# Side-chain substitutions in a nanobody against a DUF1508 protein

The nanobody covers a surface of strands and adjoining loops on a DUF1508 domain-containing protein from Flavobacteriaceae, where hydrophobic side chains lie among charged ones. All structures and binding outcomes here come from prediction rather than experiment.

Target sequence: MIFLDKNEFGYTFKIQAESHESLLESKLFSTKEEANQLIEGLKNTSVTHFTFERKTNNNGEFLFNMKDATGNLIGTSQSYNSEAGMQNGIKNLKTILVTLKA

Starting nanobody: QVQLQESGGGLVQAGDSLRLSCAASGRFFGIAPMGWFRQAPGKEREFVAASYYNTLYADSVKGRFTISRNNAKNTVYLQMNSLKPEDTAVYYCVAEVWGRSSYDSGPTPTTYWGQGTQVTVSS

A model of the two together, with the target as the first chain:
């Protein structure tokens, strides 16, 4: 489930699980067309071409950045209280991405 | 719930530099998009720059202005170089803050505006 949002600066999209858990929040896009092009690219690109860079924030919480094959940021996950939670978030996101192609 | 405090405005000469700061206080859940708009007398408010996980710039300021942030202090900065008289405006800090939500559409983010700081560039 991908949701496109407009704000004062432009557009973002979110990817949520069926449980409504937020899996990914995109970077800012200046236009709706740029956001839609990246969303379409998610449908047409093998999940193996994305990188999921694991990180911690200043509060010791776990999160990941999703990047394309050239290293450009696509979006960032919510914060998780554990590494296992973050790993499950990556797994759930990959499952959603595979489903988008069907 | 969120308050934005701008600082760093003033009167400068063309070609000078200024650095604006915007400190956010109140409750944040994660990193919020923050940025700057400006409004010159008699003109519509226009976008200047935004910082989230990436940065965006209006074409009129690219190469001259740089936005940066310190997430530990919930503060965003606008470095304004090579200032021109056309940059004269009230500069407003803006933040788009979302509450915690597990709902699929989530609540609409709340937009917070600062009070503005005057930048005047004399020729």
């Amino acid at each position: 489930m991908i949701f496109l949002d407009k704000n004062e600066f432009g557009y973002t999209f979110k990817i949520q699980a069926e449980s409504h858990e937020s899996l990914l929040e995109s970077k800012l896009f200046s236009t709706k067309e740029e956001a839609n092009q990246l969303i379409e690219g998610l449908k047409n690109t093998s999940v193996t071409h994305f990188t999921f860079e694991r990180k911690t924030n200043n509060n010791g919480e776990f999160l990941f950045n999703m990047k394309d094959a050239t290293g450009n940021l696509i979006g960032t996950s919510q914060s998780y209280n554990s590494e296992a939670g973050m790993q499950n978030g990556i797994k759930n996101l990959k499952t959603i991405l595979v489903t988008l192609k069907a | 719930q969120v308050q934005l405090q701008e600082s760093g405005g003033g009167l400068v000469q063309a070609g000078d530099s200024l650095r604006l700061s915007c400190a956010a206080s109140g409750r944040f859940f994660g990193i919020a998009p923050m940025g700057w708009f400006r409004q010159a007398p008699g003109k519509e408010r226009e976008f200047v720059a935004a910082s989230y996980y990436n940065t965006l710039y209006a074409d009129s300021v690219k190469g001259r202005f740089t936005i940066s942030r310190n997430n530990a202090k919930n503060t965003v900065y606008l470095q304004m170089n090579s200032l021109k008289p056309e940059d004269t405006a009230v500069y407003y800090c803006v933040a788009e803050v979302w509450g915690r939500s597990s709902y699929d559409s989530g609540p609409t983010p709340t937009t917070y505006w600062g009070q503005g700081t005057q930048v005047t560039v004399s020729s």

Numbering runs sequentially along each chain and follows no antibody scheme. Initially, the binder's Pro33, Phe37, Phe47, Ala50, Val94 and Glu96 surround target Phe9, while CDR2 lies against target Glu25, Lys27, Leu28, Ser30 and Thr76. Every substitution is in the binder, and each candidate is compared with the baseline, the best design up to that point.

## L56Q and D104L

Leu56 in CDR2 rests against target Leu28 and Ser30, and the backbone of CDR3 Asp104 hydrogen-bonds to target Gln16. Predicted binding is sharply reduced. The candidate cannot be placed reliably on the target, so the cause is uncertain, although glutamine may cover Leu28 poorly.

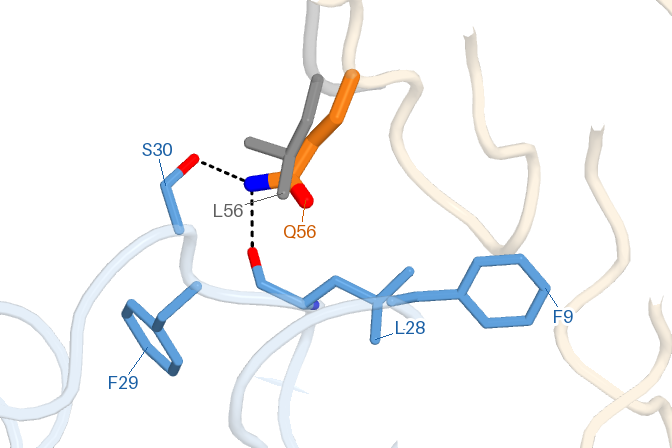
L56Q near target Leu28 and Ser30, with the old side chain gray, the new one orange and target residues blue. Here and below, any dashes link polar atoms that lie close in one sampled model; the text goes by what most predictions agree on, which may be fewer bonds.

## A32K and Y53I

Ala32 in CDR1 has no consistent partner, while CDR2 Tyr53 touches target Thr76. This candidate is expected to be a stronger binder and becomes the baseline. Ile53 reaches target Lys27, Leu73, Gly75 and Thr76, and binder Tyr52 shifts from target Thr12 to Lys27. Lys32 makes no steady contact here, so broader packing at 53 is the likelier explanation.

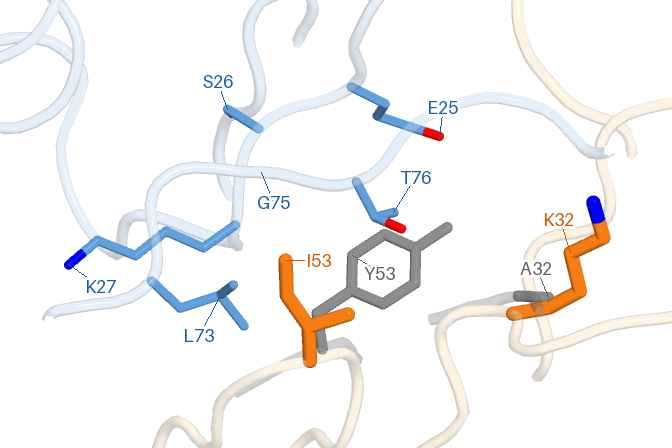
Y53I and A32K, with target Lys27, Leu73, Gly75 and Thr76.

## G30S and E96I

Gly30 in CDR1 lacks a regular partner. CDR3 Glu96 touches target Phe9 and hydrogen-bonds to the backbone of target Glu8, close to its negative side chain. Predicted binding is improved, and both substitutions are kept. Ile96 contacts target Asn7 and Phe9, Ser30 stays unengaged, and binder Trp98 leaves target Lys14. Relief of charge repulsion plausibly outweighs the lost hydrogen bond.

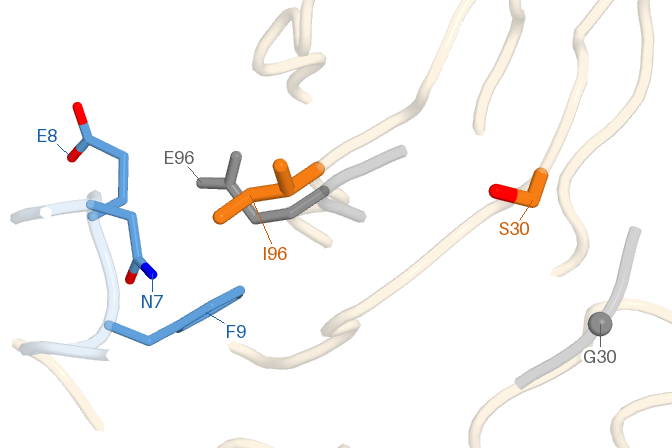
E96I and G30S, with target Asn7, Glu8 and Phe9.

## N54Q and L56E

In CDR2, Asn54 lies against target Lys27 and Leu28 and hydrogen-bonds to the Leu28 backbone, while Leu56 covers target Leu28 and Ser30. The pair is predicted to destabilize the complex greatly. Gln54 retains the bond but loses Lys27, and Glu56 has no lasting contact. A carboxylate probably suits the hydrophobic Leu28 surface poorly.

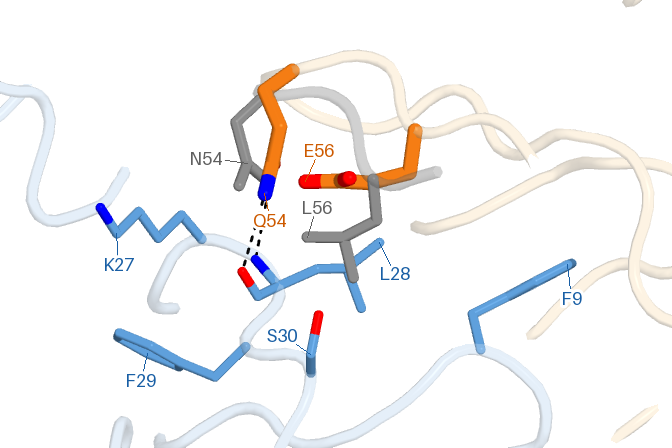
N54Q and L56E beside target Lys27, Leu28 and Ser30.

## Y52H, I53L and I96K

Tyr52 hydrogen-bonds to target Glu25 and touches Lys27 and Leu28. Ile53 occupies the target's Leu73 patch, and Ile96 meets its Asn7 and Phe9. The candidate is far inferior by the score. His52 loses the bond, Leu53 keeps the same partners, and Lys96 adds a salt bridge to target Glu8. The smaller ring or a charge beside Phe9 could be responsible.

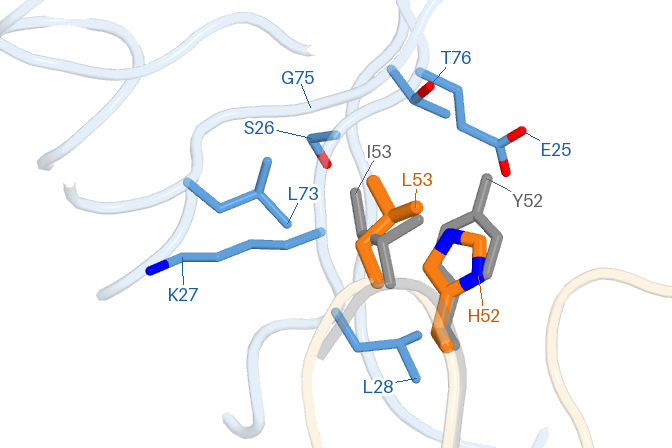
I53L and Y52H, with target Glu25, Lys27, Leu28 and Leu73.

## P33I, G99V and T108V

Pro33 in CDR1 touches target Phe9 and Leu28, whereas CDR3 Gly99 and Thr108 have no stable partners. These substitutions are predicted to stabilize the complex and all enter the baseline. Ile33 contacts only Phe9, neither valine engages the target, and binder Thr111 gains a hydrogen bond to target Glu8. Isoleucine may fit the phenyl ring better, but its contribution is not isolated.

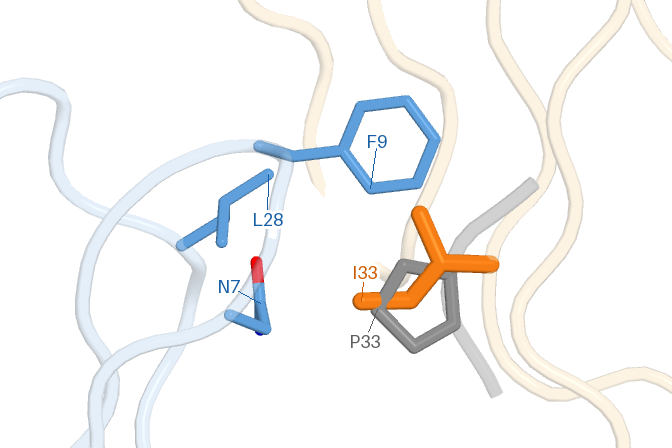
P33I near target Asn7, Phe9 and Leu28.

## Y52D and N54S

Tyr52 and Asn54 both contact target Lys27 and Leu28, and hydrogen-bond to target Glu25 and the Leu28 backbone, respectively. A much weaker binder is expected. Asp52 takes up a bond to that backbone, but Ser54 only grazes the target and binder Leu56 loses target Phe29. The shorter side chains apparently give up too much packing.

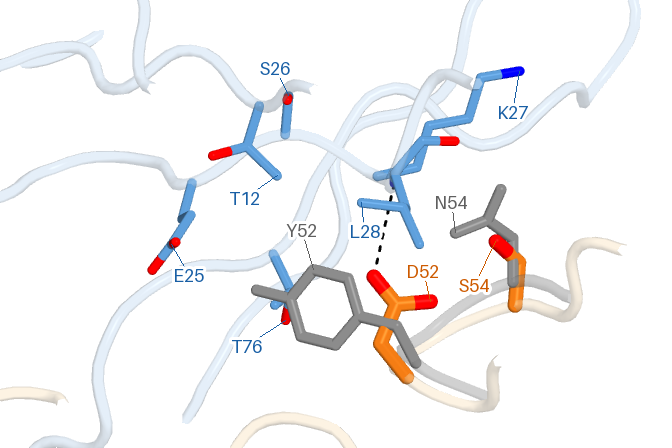
Y52D and N54S, with target Glu25, Lys27 and Leu28.

## L56M and I96W

Leu56 spans target Leu28, Phe29 and Ser30, and Ile96 adjoins target Asn7 and Phe9. Predicted binding is greatly reduced. Both replacements keep these partners, though binder Thr111 loses its bond to target Glu8. The contacts hardly explain so large a drop, but tryptophan may crowd the site.

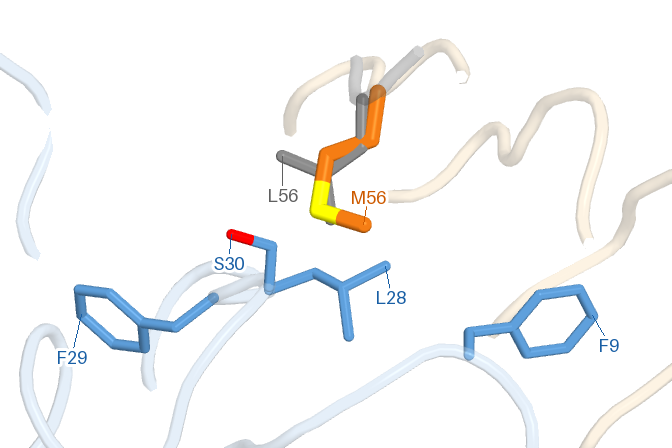
L56M beside target Leu28, Phe29 and Ser30.

## I53N and I96D

Ile53 sits among target Lys27, Leu73, Gly75 and Thr76, and Ile96 against target Asn7 and Phe9. This candidate is inferior by the score. Asn53 hydrogen-bonds to Thr76 but loses Gly75, and Asp96 retains only Phe9. Reduced hydrophobic packing and renewed negative charge near target Glu8 may both contribute.

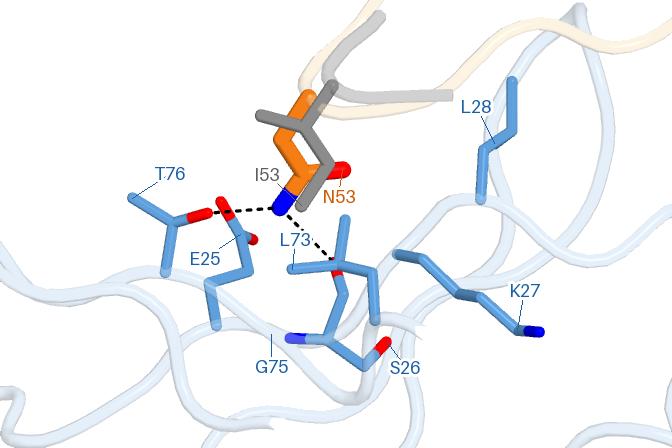
I53N among target Lys27, Leu73, Gly75 and Thr76.

## G35V and N54S

Gly35 in CDR1 just brushes target Phe9, and Asn54 hydrogen-bonds to the target's Leu28 backbone. The combination is predicted to destabilize the complex severely. No dependable binding mode emerges. Valine might take space that Phe9 needs, and serine might be too short to preserve the bond.

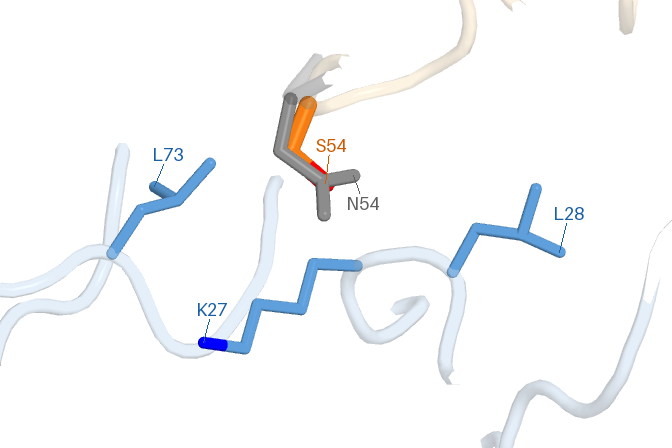
N54S near target Lys27, Leu28 and Leu73.

## G35V, A50E and V94Y

Gly35, Ala50 and Val94 are small residues bordering target Phe9, the glycine only marginally. The candidate is expected to be a far weaker binder. Its placement on the target is uncertain. All three replacements add bulk and one adds charge, which probably obstructs the pocket for the ring.

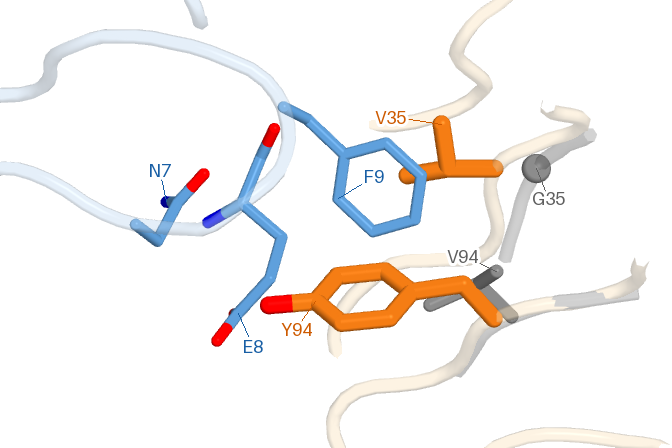
V94Y and G35V laid onto the baseline's pose, with target Asn7, Glu8 and Phe9.

## Y52N and L56F

Tyr52 contacts target Glu25, Lys27 and Leu28, while Leu56 covers target Leu28, Phe29 and Ser30. Predicted binding is strongly reduced. Asn52 makes only glancing contacts, Phe56 loses Phe29, and binder Asn54 loses both its packing and its bond to Leu28. The changes appear to loosen CDR2 beyond the substituted positions.

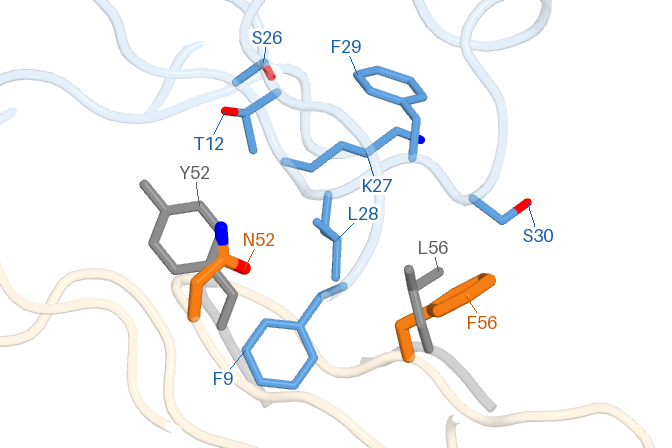
Y52N and L56F, with target Lys27, Leu28, Phe29 and Ser30.

## Y52F and Y103D

Tyr52 hydrogen-bonds to target Glu25 and touches Lys27 and Leu28, while CDR3 Tyr103 has no persistent contact. Predicted binding is essentially unchanged, and the baseline stands. Phe52 rests against Glu25 and Lys27 without the bond, and Asp103 remains unengaged. This suggests that the six-membered ring matters more than its hydroxyl.

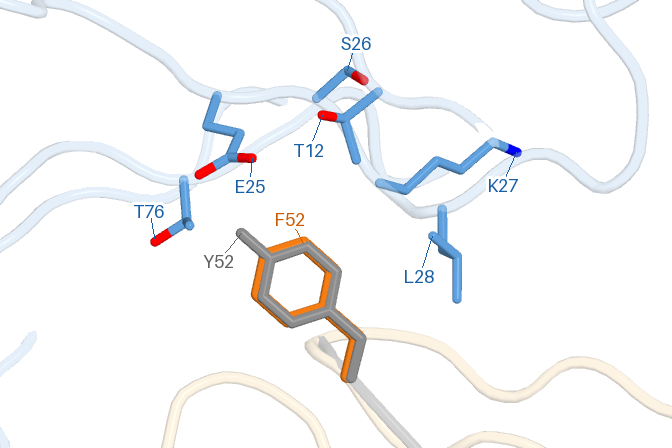
Y52F near target Glu25, Lys27 and Leu28.

## K32N and T111R

In the current baseline, Lys32 forms a salt bridge with target Glu25, though close to the like-charged target Lys14. CDR3 Thr111 touches and hydrogen-bonds to target Glu8. A weaker binder is expected. Asn32 has no steady partner, while Arg111 forms a salt bridge with Glu8. The new ion pair may not repay the interactions lost.

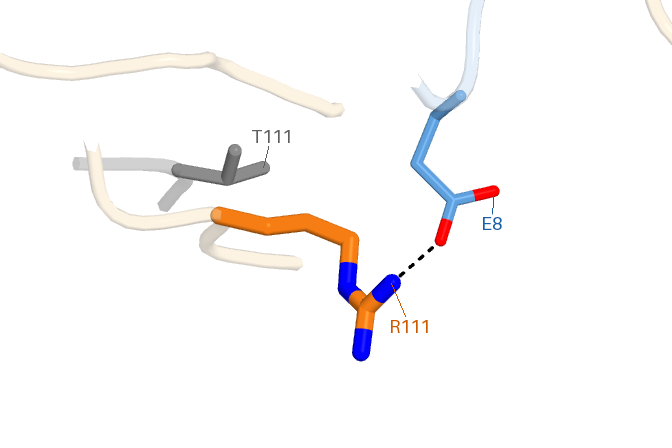
T111R beside target Glu8.

## A50D, N54M and I96V

Ala50 and Ile96 flank target Phe9, Ile96 also touches target Asn7, and Asn54 binds the target's Leu28 backbone. By the score, this candidate is far inferior. The binder shifts, and Met54 contacts target Leu73 instead, while Asp50 and Val96 keep their partners. Likely costs are the missing hydrogen bond and a carboxylate against Phe9.

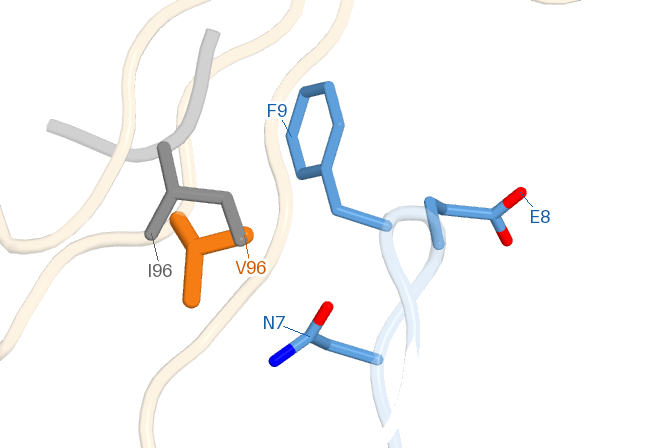
I96V with target Asn7, Glu8 and Phe9.

## L56V and V94F

Leu56 reaches target Leu28, Phe29 and Ser30, and CDR3 Val94 touches target Phe9. The substitutions are predicted to destabilize the complex substantially. Val56 reaches only Leu28, while Phe94 still meets Phe9. Target Glu8 exchanges binder Thr111 for a salt bridge with binder Arg45. Valine may be too short at 56, and phenylalanine too large at 94.

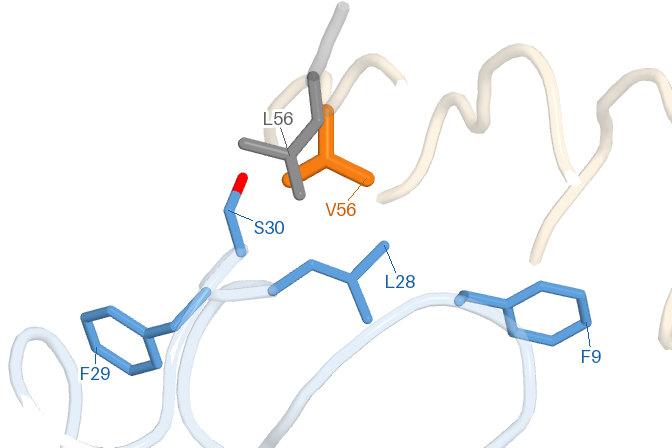
L56V near target Leu28, Phe29 and Ser30.

## G35Y and A50L

Ala50 lies against target Phe9, which Gly35 scarcely reaches. Predicted binding is severely reduced. The model yields no trustworthy arrangement of the complex. Neither replacement is charged, so added bulk alone may be enough to exclude Phe9.

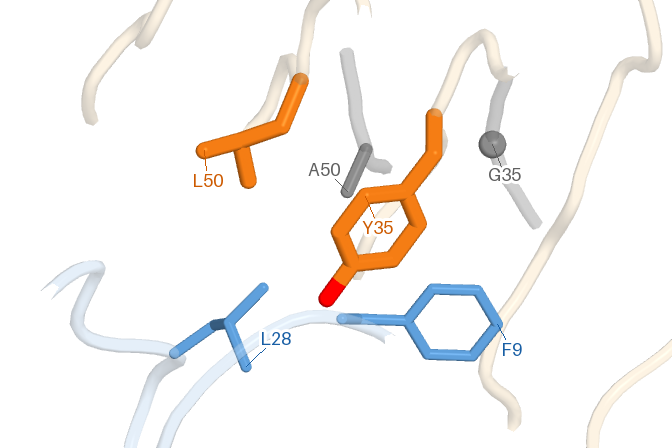
A50L and G35Y, with target Phe9 and Leu28.

## I33P and I53L

Ile33, here returned to the starting proline, touches target Phe9, and Ile53 contacts target Lys27, Leu73, Gly75 and Thr76. The candidate is expected to bind more weakly. Both replacements keep the same partners, so the contacts offer no explanation. Isoleucine's shape may fit better at one or both sites.

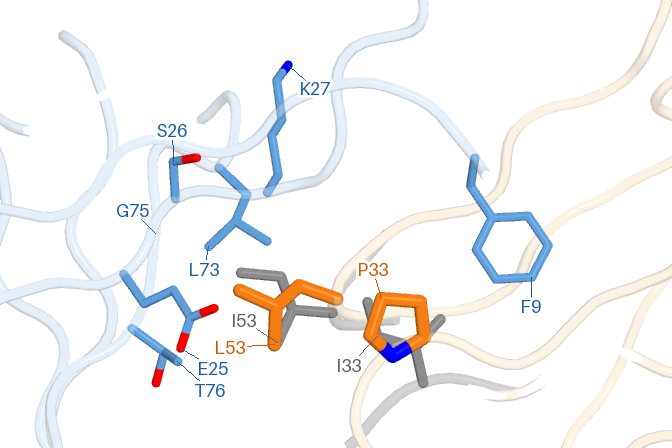
I53L and I33P, with target Phe9, Lys27, Leu73 and Thr76.

## A50W, N54Y and T111S

Ala50 borders target Phe9, Asn54 hydrogen-bonds to the target's Leu28 backbone, and Thr111 bonds to target Glu8. The result is far inferior by the score. No credible docking is obtained. Tryptophan could fill the Phe9 pocket, and tyrosine is unlikely to reproduce the backbone bond.

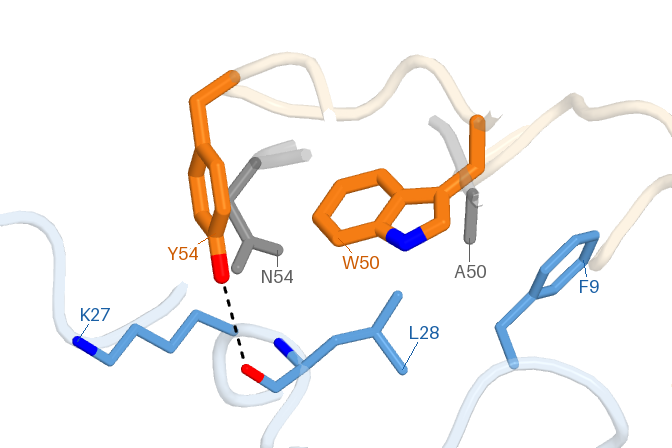
N54Y and A50W near target Phe9, Lys27 and Leu28.

## The resulting design

The best design carries G30S, A32K, P33I, Y53I, E96I, G99V and T108V. It is expected to be a much stronger binder than the starting nanobody, and its interface is modelled with confidence.

Final sequence: QVQLQESGGGLVQAGDSLRLSCAASGRFFSIKIMGWFRQAPGKEREFVAASYINTLYADSVKGRFTISRNNAKNTVYLQMNSLKPEDTAVYYCVAIVWVRSSYDSGPVPTTYWGQGTQVTVSS

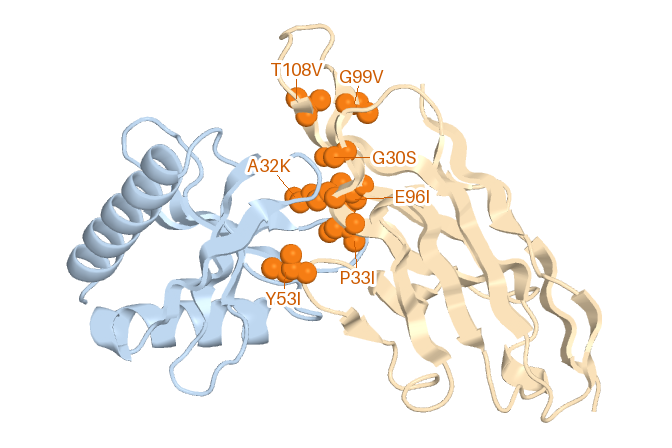
The whole final complex, with the target pale blue, the binder pale orange and side chains that differ from the start as orange spheres.

## What the predictions favor

Because every candidate combines substitutions, preferences at single positions are inferences. The predictions favor a hydrophobic pocket for target Phe9, lined by binder Ile33, Phe37, Phe47 and Ile96, with small Gly35, Ala50 and Val94 leaving room for the ring.

Along target Lys27 to Ser30, they favor tyrosine or phenylalanine at binder position 52, asparagine at 54 to bond the Leu28 backbone, and leucine at 56. Isoleucine at 53 suits the target's Leu73 to Thr76 patch. At the edges, binder Lys32 pairs with target Glu25 and binder Thr111 with target Glu8.

The changes to avoid are added bulk at binder positions 35, 50 and 94, charge at 50, 56 or 96, smaller polar residues at 52, and replacement of Asn54 or Leu56. New salt bridges to target Glu8 do not rescue predicted binding in any candidate that forms them.